# Changing a minibinder against Lapidilactobacillus chorismate mutase

Target, chorismate mutase from Lapidilactobacillus: MLEQERAEIDQIDQQLMPLLAQRLQVGQRIAAVKHQHQLPLVDRRREAQVYEQIGQRVPAEQAEYVRTLYADILLVSKQYQARLIKAWQDEADGQSAPDADQSKLK

Starting minibinder: SAEVRRMVERVRQTPEAQEILRQLSAEDARSLLIMLSVQLSAPVENGEEVSAEEVLEIFEDLGPDVIAHARRRSGERFASQ

Backbone model:
Amino acid sequence: MLEQERAEIDQIDQQLMPLLAQRLQVGQRIAAVKHQHQLPLVDRRREAQVYEQIGQRVPAEQAEYVRTLYADILLVSKQYQARLIKAWQDEADGQSAPDADQSKLK
Amino acid sequence: SAEVRRMVERVRQTPEAQEILRQLSAEDARSLLIMLSVQLSAPVENGEEVSAEEVLEIFEDLGPDVIAHARRRSGERFASQ
């Protein structure tokens, strides 16, 4: 009982799980750009565009559930990017900053 | 950077930030503070002034998302304490 339905879910998950990992890999490249160009981590305007696309691509009955999933997808992506950027900042500080942080004077 | 670290420590001591952090595990609180640190790094590196009020606003923008995420992962975190 449920064997066919579970098999269908498994097939969906086989595609979905690698796509989520690929999305994080793109996020790593985005983090590198943010670090290199001193761009903010958070872009709420871009996030709003993603939520709008859900409403356009997902049946109305399911859209609220998909938005809830995307709240976590977007947050986890930002957490991943932040950890990468922080690590790169710490590596740069260890190589170039003997001690003093000249930005202190602001 | 040292300036960003001081900004983060100052905001952590505010009642508003403590209320958000109280709702989080140590791991989730650390993740939130790292995101705040990285968000502040861009304007500080660009020579911009960031007031204590703006730091708190950024923290309060990020915090609820982390709380909601933590609650979805575990039913025991905020409501069970």

All structures here are computer models, and every effect on binding is predicted from them, not measured.

## 1. Q39E, A42V, H69R

Problem: The starting binder is the first template. How do Q39E and A42V in its helix 3, with H69R in helix 4, affect binding?

Solution: Predicted binding is unchanged, so the template stays. Like Gln39, the binder's Glu39 hydrogen-bonds to the backbone of target Leu41 and Val42. The binder's new Val42 rests against target Gln38, which alanine only grazes. Arg69 loses the histidine's hydrogen bond to target Asp72 but still lies against that residue and Leu75.

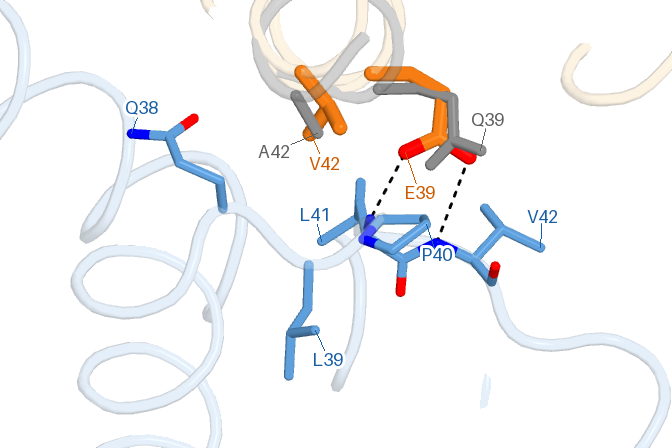
Q39E and A42V beside target Gln38 to Val42, with old side chains gray, new ones orange and target residues blue. In every panel, a dashed line is a polar contact in that particular model; the text follows the consensus of the predictions, so the two can differ.

## 2. I34Q, S37Q, V44Q

Problem: What happens when helix 3 takes the changes I34Q, S37Q and V44Q?

Solution: The mutant is predicted to impair binding and is dropped. Binder Ile34 lies against target Ala82, Arg83 and Lys86, whereas Gln34 misses Arg83. Glutamine may suit this largely nonpolar contact less well. Positions 37 and 44 make little or no contact, but other interactions disappear, including the salt bridge from binder Asp65 to target Lys78, so the cause is uncertain.

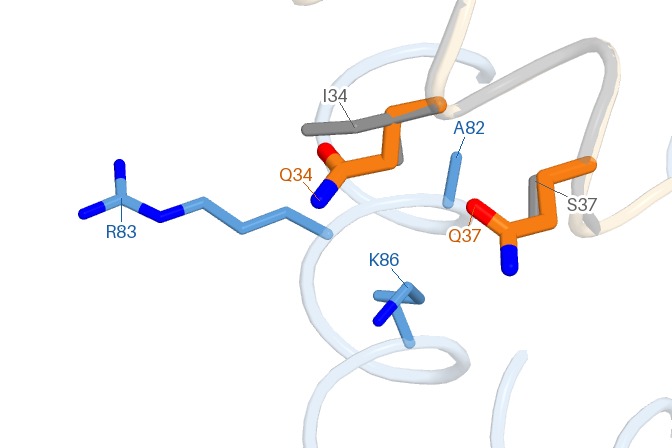
I34Q and S37Q with target Ala82, Arg83 and Lys86.

## 3. P43M, G47A, R72M

Problem: How does the binder fare with P43M in helix 3, G47A in a loop and R72M in helix 4?

Solution: Predicted binding is reduced, and the template is kept. Binder Arg72 forms a salt bridge with target Asp72, while uncharged Met72 settles against target Thr68 instead. That lost charge pair is a plausible cause, although binder Ser41 also loses its hydrogen bond to target Gln89. Positions 43 and 47 make no lasting contact before or after.

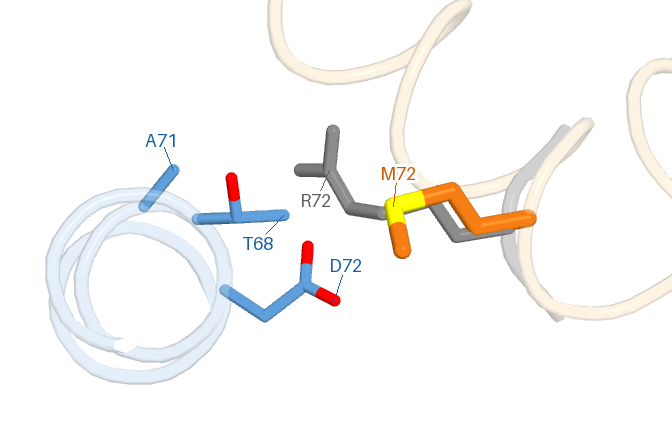
R72M with target Thr68, Ala71 and Asp72.

## 4. D61R

Problem: What does D61R, in helix 4, do on its own?

Solution: It is predicted to impair binding severely and is discarded. Binder Asp61 holds target Arg44 through a salt bridge and a backbone hydrogen bond. Arg61 gives up both and puts positive charge beside positive charge, which probably explains the result. The bridge from binder Asp65 to target Lys78 also breaks.

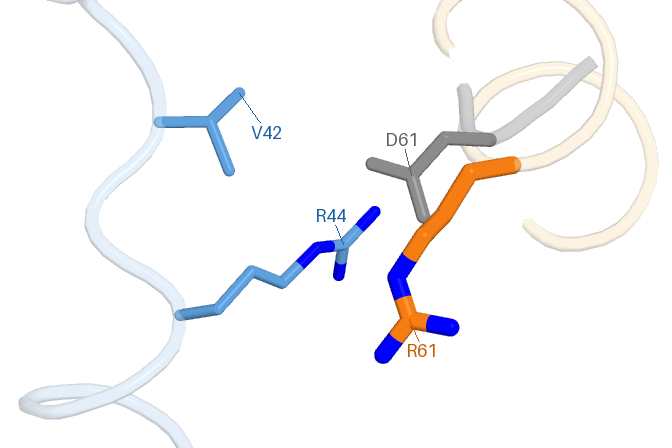
D61R with target Val42 and Arg44.

## 5. E60L, D65E, H69L

Problem: Do E60L, D65E and H69L, all in helix 4, alter binding?

Solution: Predicted binding stays about level, and the template remains. Binder Glu65 keeps the aspartate's salt bridges to target Arg44 and Lys78 and also reaches Leu75. Leu69 still touches target Asp72 and Leu75 but cannot make the histidine's hydrogen bond. Position 60 has no stable contact. The binder shifts and its Asp61 loses the backbone hydrogen bond to target Arg44, so gains and losses may cancel.

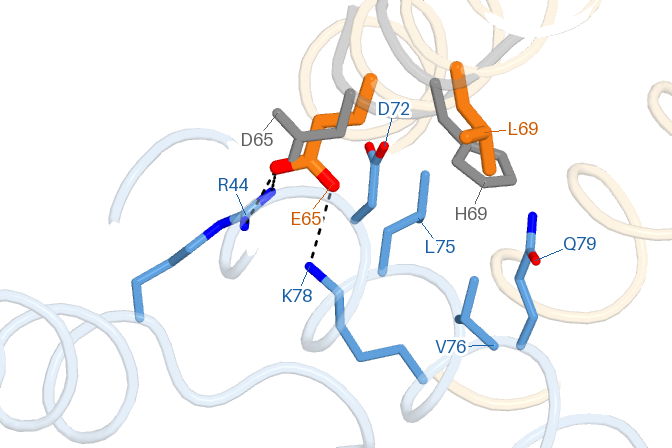
H69L and D65E with target Arg44, Asp72, Leu75 and Lys78.

## 6. A2G, E3K, V44L, V66A

Problem: What follows from A2G and E3K in helix 1, V44L in helix 3 and V66A in helix 4?

Solution: Predicted binding is greatly reduced, so none is kept. The changed residues' own contacts do not explain this: only position 66 even brushes the target, at Leu75. Yet binder Ser31 loses its hydrogen bond to target Gln79, and target Arg44 loses the Asp65 salt bridge and Asp61 backbone hydrogen bond. An indirect effect on helix packing is possible.

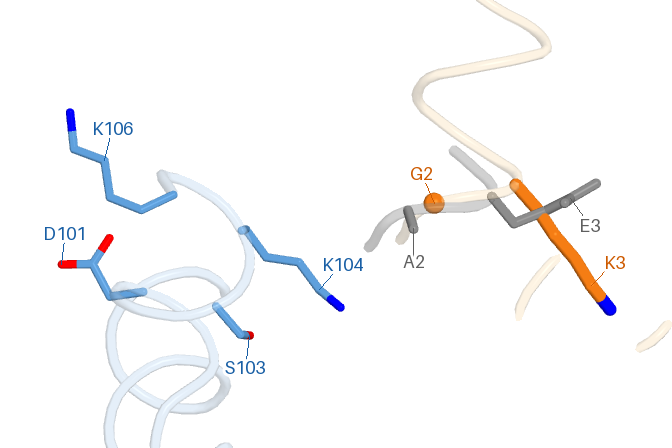
A2G and E3K with target Asp101, Ser103, Lys104 and Lys106.

## 7. M35Q, N46Q, D61Y, R72K

Problem: How does a mutant combining M35Q and N46Q in helix 3 with D61Y and R72K in helix 4 compare?

Solution: These changes are predicted to impair binding heavily and are dropped. The mutant has no reliable modelled placement, so its contacts are unknown. In the template, binder Met35 nestles among target Leu41, Leu75, Lys78, Gln79 and Ala82, and Asp61 pairs with target Arg44. Making the former polar and the latter uncharged could each be costly, but neither is tested alone here.

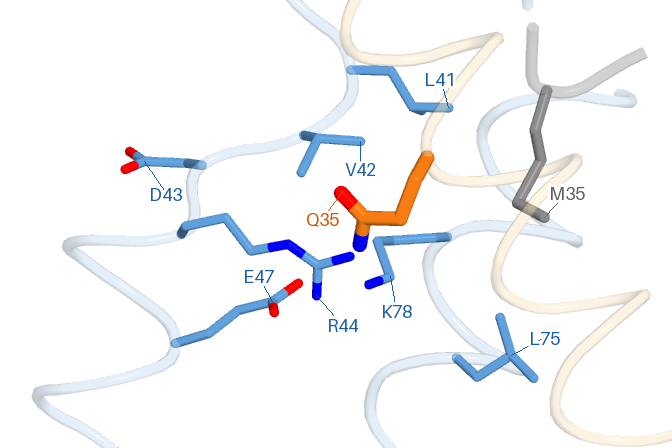
M35Q, overlaid on the template's pose, with target residues including Leu41, Leu75 and Lys78.

## 8. D65E

Problem: What is the effect of D65E alone, in helix 4?

Solution: Predicted binding is improved, and this mutant becomes the template. Longer by a methylene group, binder Glu65 retains the salt bridges to target Arg44 and Lys78 while leaning on Leu75. That reach apparently outweighs its closeness to negative target Glu47 and the loss of binder Asp61's backbone hydrogen bond. The same change brings no net gain in mutant 5, where its companions may mask it.

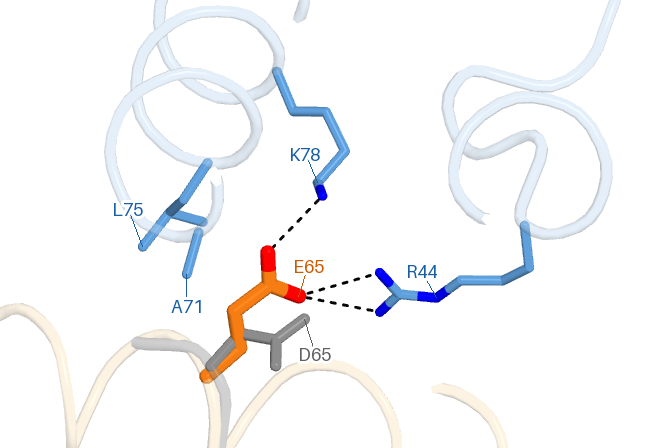
D65E with target Arg44, Ala71, Leu75 and Lys78.

## 9. H69Q

Problem: With Glu65 in place, what does H69Q in helix 4 do?

Solution: It leaves predicted binding unchanged and is not adopted here. Binder His69 hydrogen-bonds to target Asp72, whereas Gln69 bonds to target Gln79, and both touch Leu75. Swapping polar partners seems an even trade.

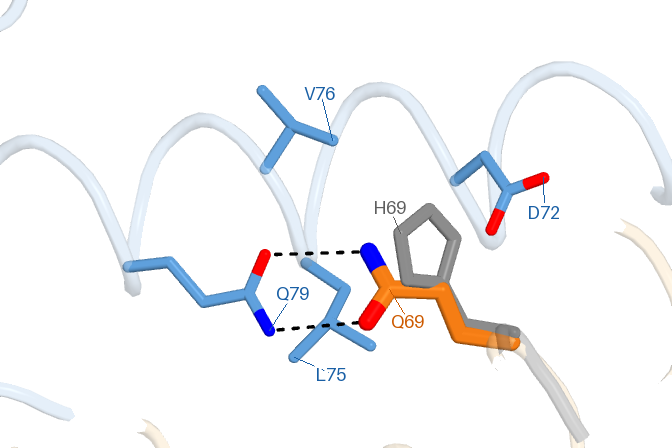
H69Q with target Asp72, Leu75, Val76 and Gln79.

## 10. I34V, E45R, D61N, E65R

Problem: How does binding respond to I34V and E45R in helix 3, plus D61N and E65R in helix 4?

Solution: Predicted binding is sharply reduced, and the template stands. Binder Asn61 and Arg65 both forfeit salt bridges to target Arg44. Arg65 pairs with target Glu47 but brings its positive charge near Lys78, formerly a partner. Since Val34 and Arg45 preserve their predecessors' contacts, losing the acidic pair is the likeliest cause.

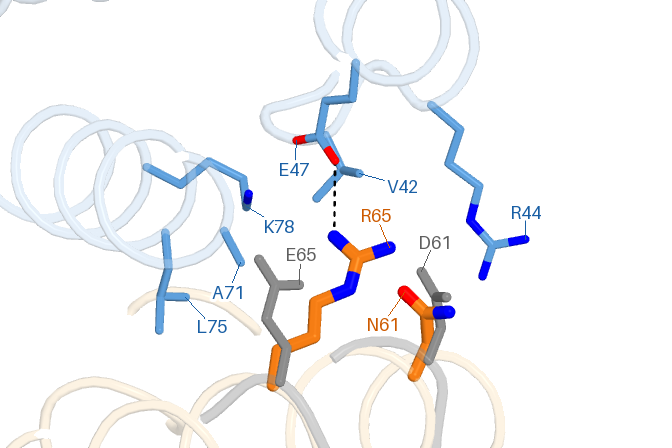
E65R and D61N with target Arg44, Glu47 and Lys78.

## 11. P43A, I67L, H69Q

Problem: What happens when H69Q is joined by P43A in helix 3 and I67L in helix 4?

Solution: The combination is predicted to improve binding and becomes the template. Binder Gln69 again trades target Asp72 for Gln79, and binder Asp61 regains its backbone hydrogen bond to target Arg44. Because H69Q alone is neutral, the gain seems to need Ala43, Leu67 or both. Neither has a lasting target contact, so they may act through the binder's shape; alanine, for instance, suits helices better than proline.

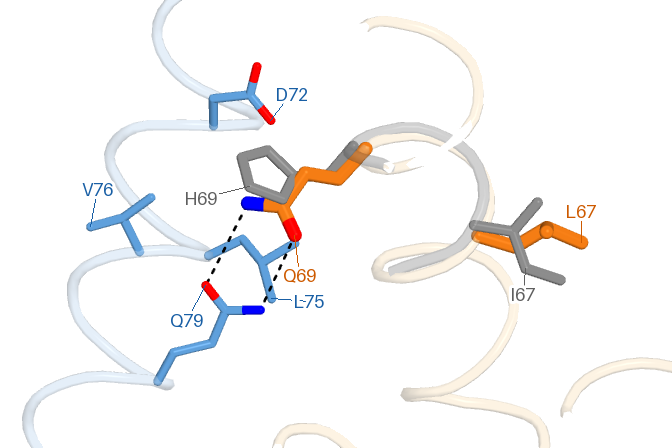
H69Q and I67L with target Asp72, Leu75, Val76 and Gln79.

## 12. N46Q

Problem: Does N46Q, in helix 3, make a difference?

Solution: Predicted binding is essentially the same, so Asn46 stays. In this template it hydrogen-bonds to the backbone of target Gln38, and the longer amide of binder Gln46 does likewise.

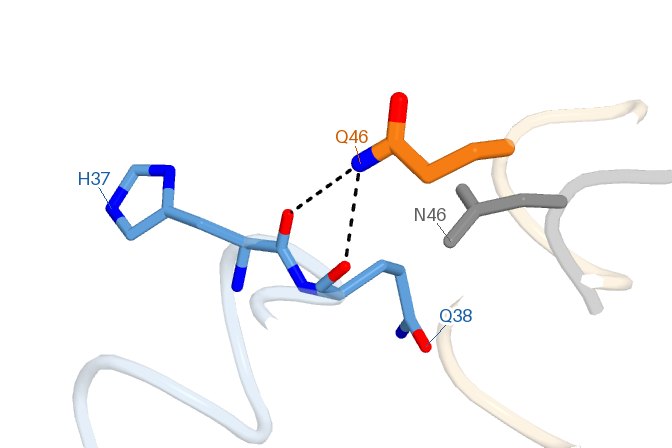
N46Q with target His37 and Gln38.

## 13. R30E, E45A, P64A, S74A

Problem: What comes of R30E and E45A in helix 3, together with P64A and S74A in helix 4?

Solution: Predicted binding is improved, and all four changes enter the template. Binder Arg30 sits near the like charge of target Arg83. Glu30 only skims that residue, suggesting relief of repulsion rather than a new bond. Ala45 keeps the contact with target Gln38. Ala64 and Ala74 lack stable target contacts but may steady their helix. No change can be credited individually.

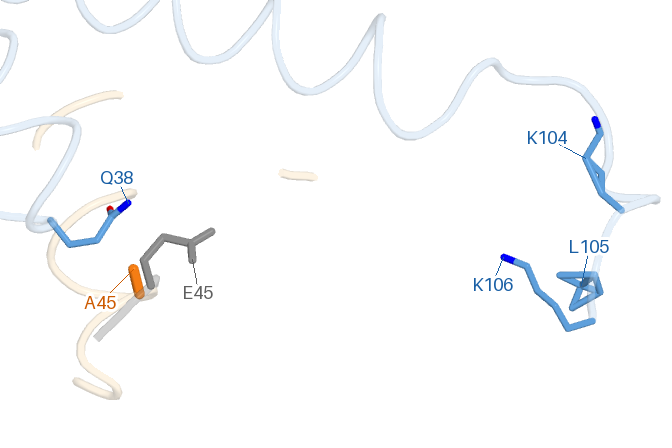
E45A with target Gln38, Lys104, Leu105 and Lys106.

## 14. Q39R, V66I, Q69M, R72M

Problem: How does the template take Q39R in helix 3 with V66I, Q69M and R72M in helix 4?

Solution: This set is predicted to impair binding and is left out. Binder Arg39 loses the glutamine's hydrogen bonds to the backbone of target Leu41 and Val42. Met69 gives up the bond to target Gln79, and Met72 the bridge to target Asp72, while Ile66 still touches target Leu75. The binder shifts and its Arg73 picks up target Asp72, apparently without making up the losses.

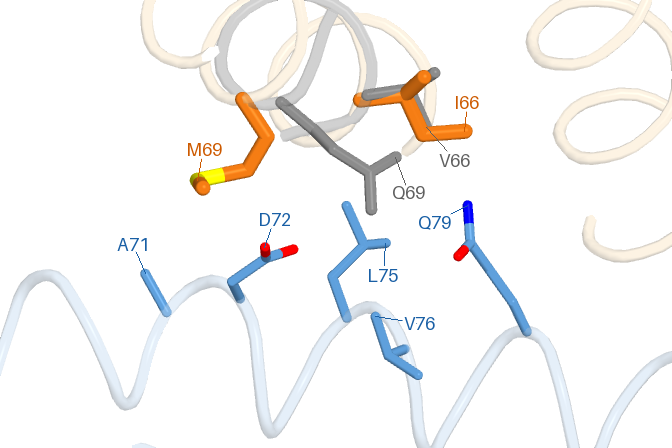
Q69M and V66I with target Ala71, Asp72, Leu75 and Gln79.

## 15. M35I, V38L, A45Y

Problem: What do M35I, V38L and A45Y, all in helix 3, do to binding?

Solution: They reduce predicted binding, so the template is retained. Binder Ile35 keeps target Leu41 and Gln79 but loses Leu75, Lys78 and Ala82; a shorter, branched side chain probably cannot span the site as methionine does. Leu38 gains target Leu41 and loses Lys86, while Tyr45 meets target Gln38 as alanine does.

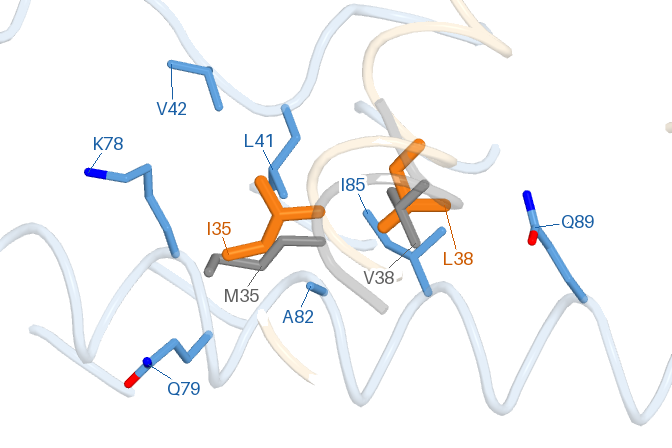
M35I and V38L with target Leu41, Lys78, Gln79, Ala82 and Ile85.

## 16. E27R, M35I, A45P, E65I

Problem: What results from E27R, M35I and A45P in helix 3, with E65I in helix 4?

Solution: Predicted binding is strongly reduced, and the changes are discarded. Binder Ile35 now reaches only target Lys78 and Gln79. Ile65 touches target Ala71 and Leu75 but cannot form salt bridges with Arg44 and Lys78. Pro45 nearly loses target Gln38 and may distort the helix, and Arg27 loses the glutamate's faint contact with target Arg83. Any of these could contribute.

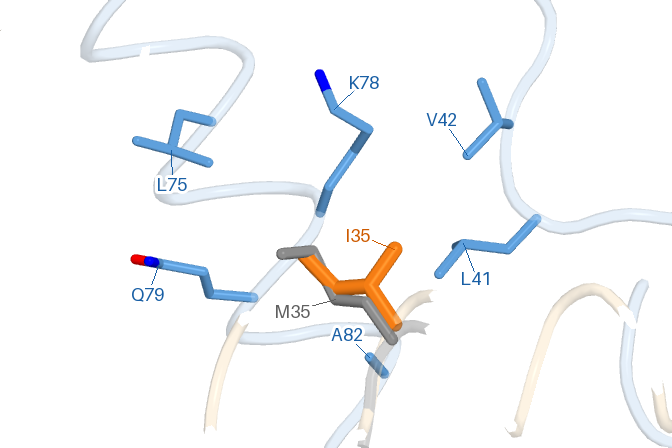
M35I with target Leu41, Leu75, Lys78, Gln79 and Ala82.

## What the predictions favor

The best design is mutant 13, carrying R30E, P43A, E45A, P64A, D65E, I67L, H69Q and S74A. Its predicted binding is greatly improved over the start, with a confidently modelled interface.

Final sequence: SAEVRRMVERVRQTPEAQEILRQLSAEDAESLLIMLSVQLSAAVANGEEVSAEEVLEIFEDLGAEVLAQARRRAGERFASQ

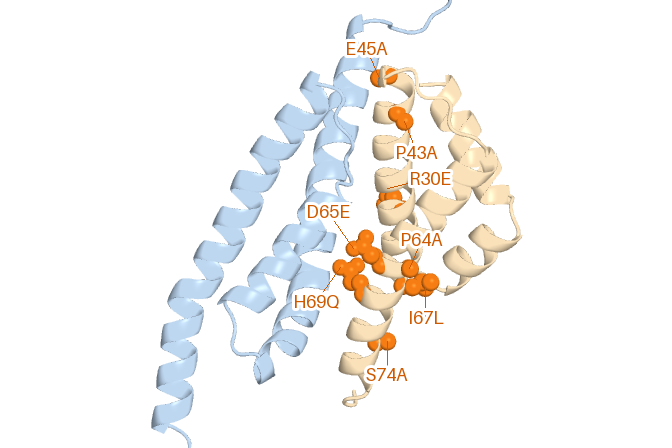
The final complex, with the target pale blue, the binder pale orange and side chains that differ from the start as orange spheres.

The clearest preference is for acidic residues on binder helix 4: Asp61 facing target Arg44, and Glu65 bridging target Arg44 and Lys78 while touching Leu75. Binder Arg72 appears to suit target Asp72. Position 69 is permissive, with histidine, glutamine, arginine and leucine all maintaining contact with target Leu75.

On helix 3, the predictions favor a long, flexible, nonpolar Met35, flanked by Ile34 and Val38 against the target helix bearing Ala82 and Lys86. Polar residues complete the interface: Ser31 bonds to target Gln79, Gln39 (or glutamate) to the backbone of target Leu41 and Val42, and Asn46 (or glutamine) to the backbone of target Gln38.

Above all, the predictions argue against removing or reversing the negative charges at binder positions 61 and 65. On evidence from combined changes only, they also disfavor replacing Met35 or Arg72, and placing arginine at position 39 or at position 30, beside target Arg83.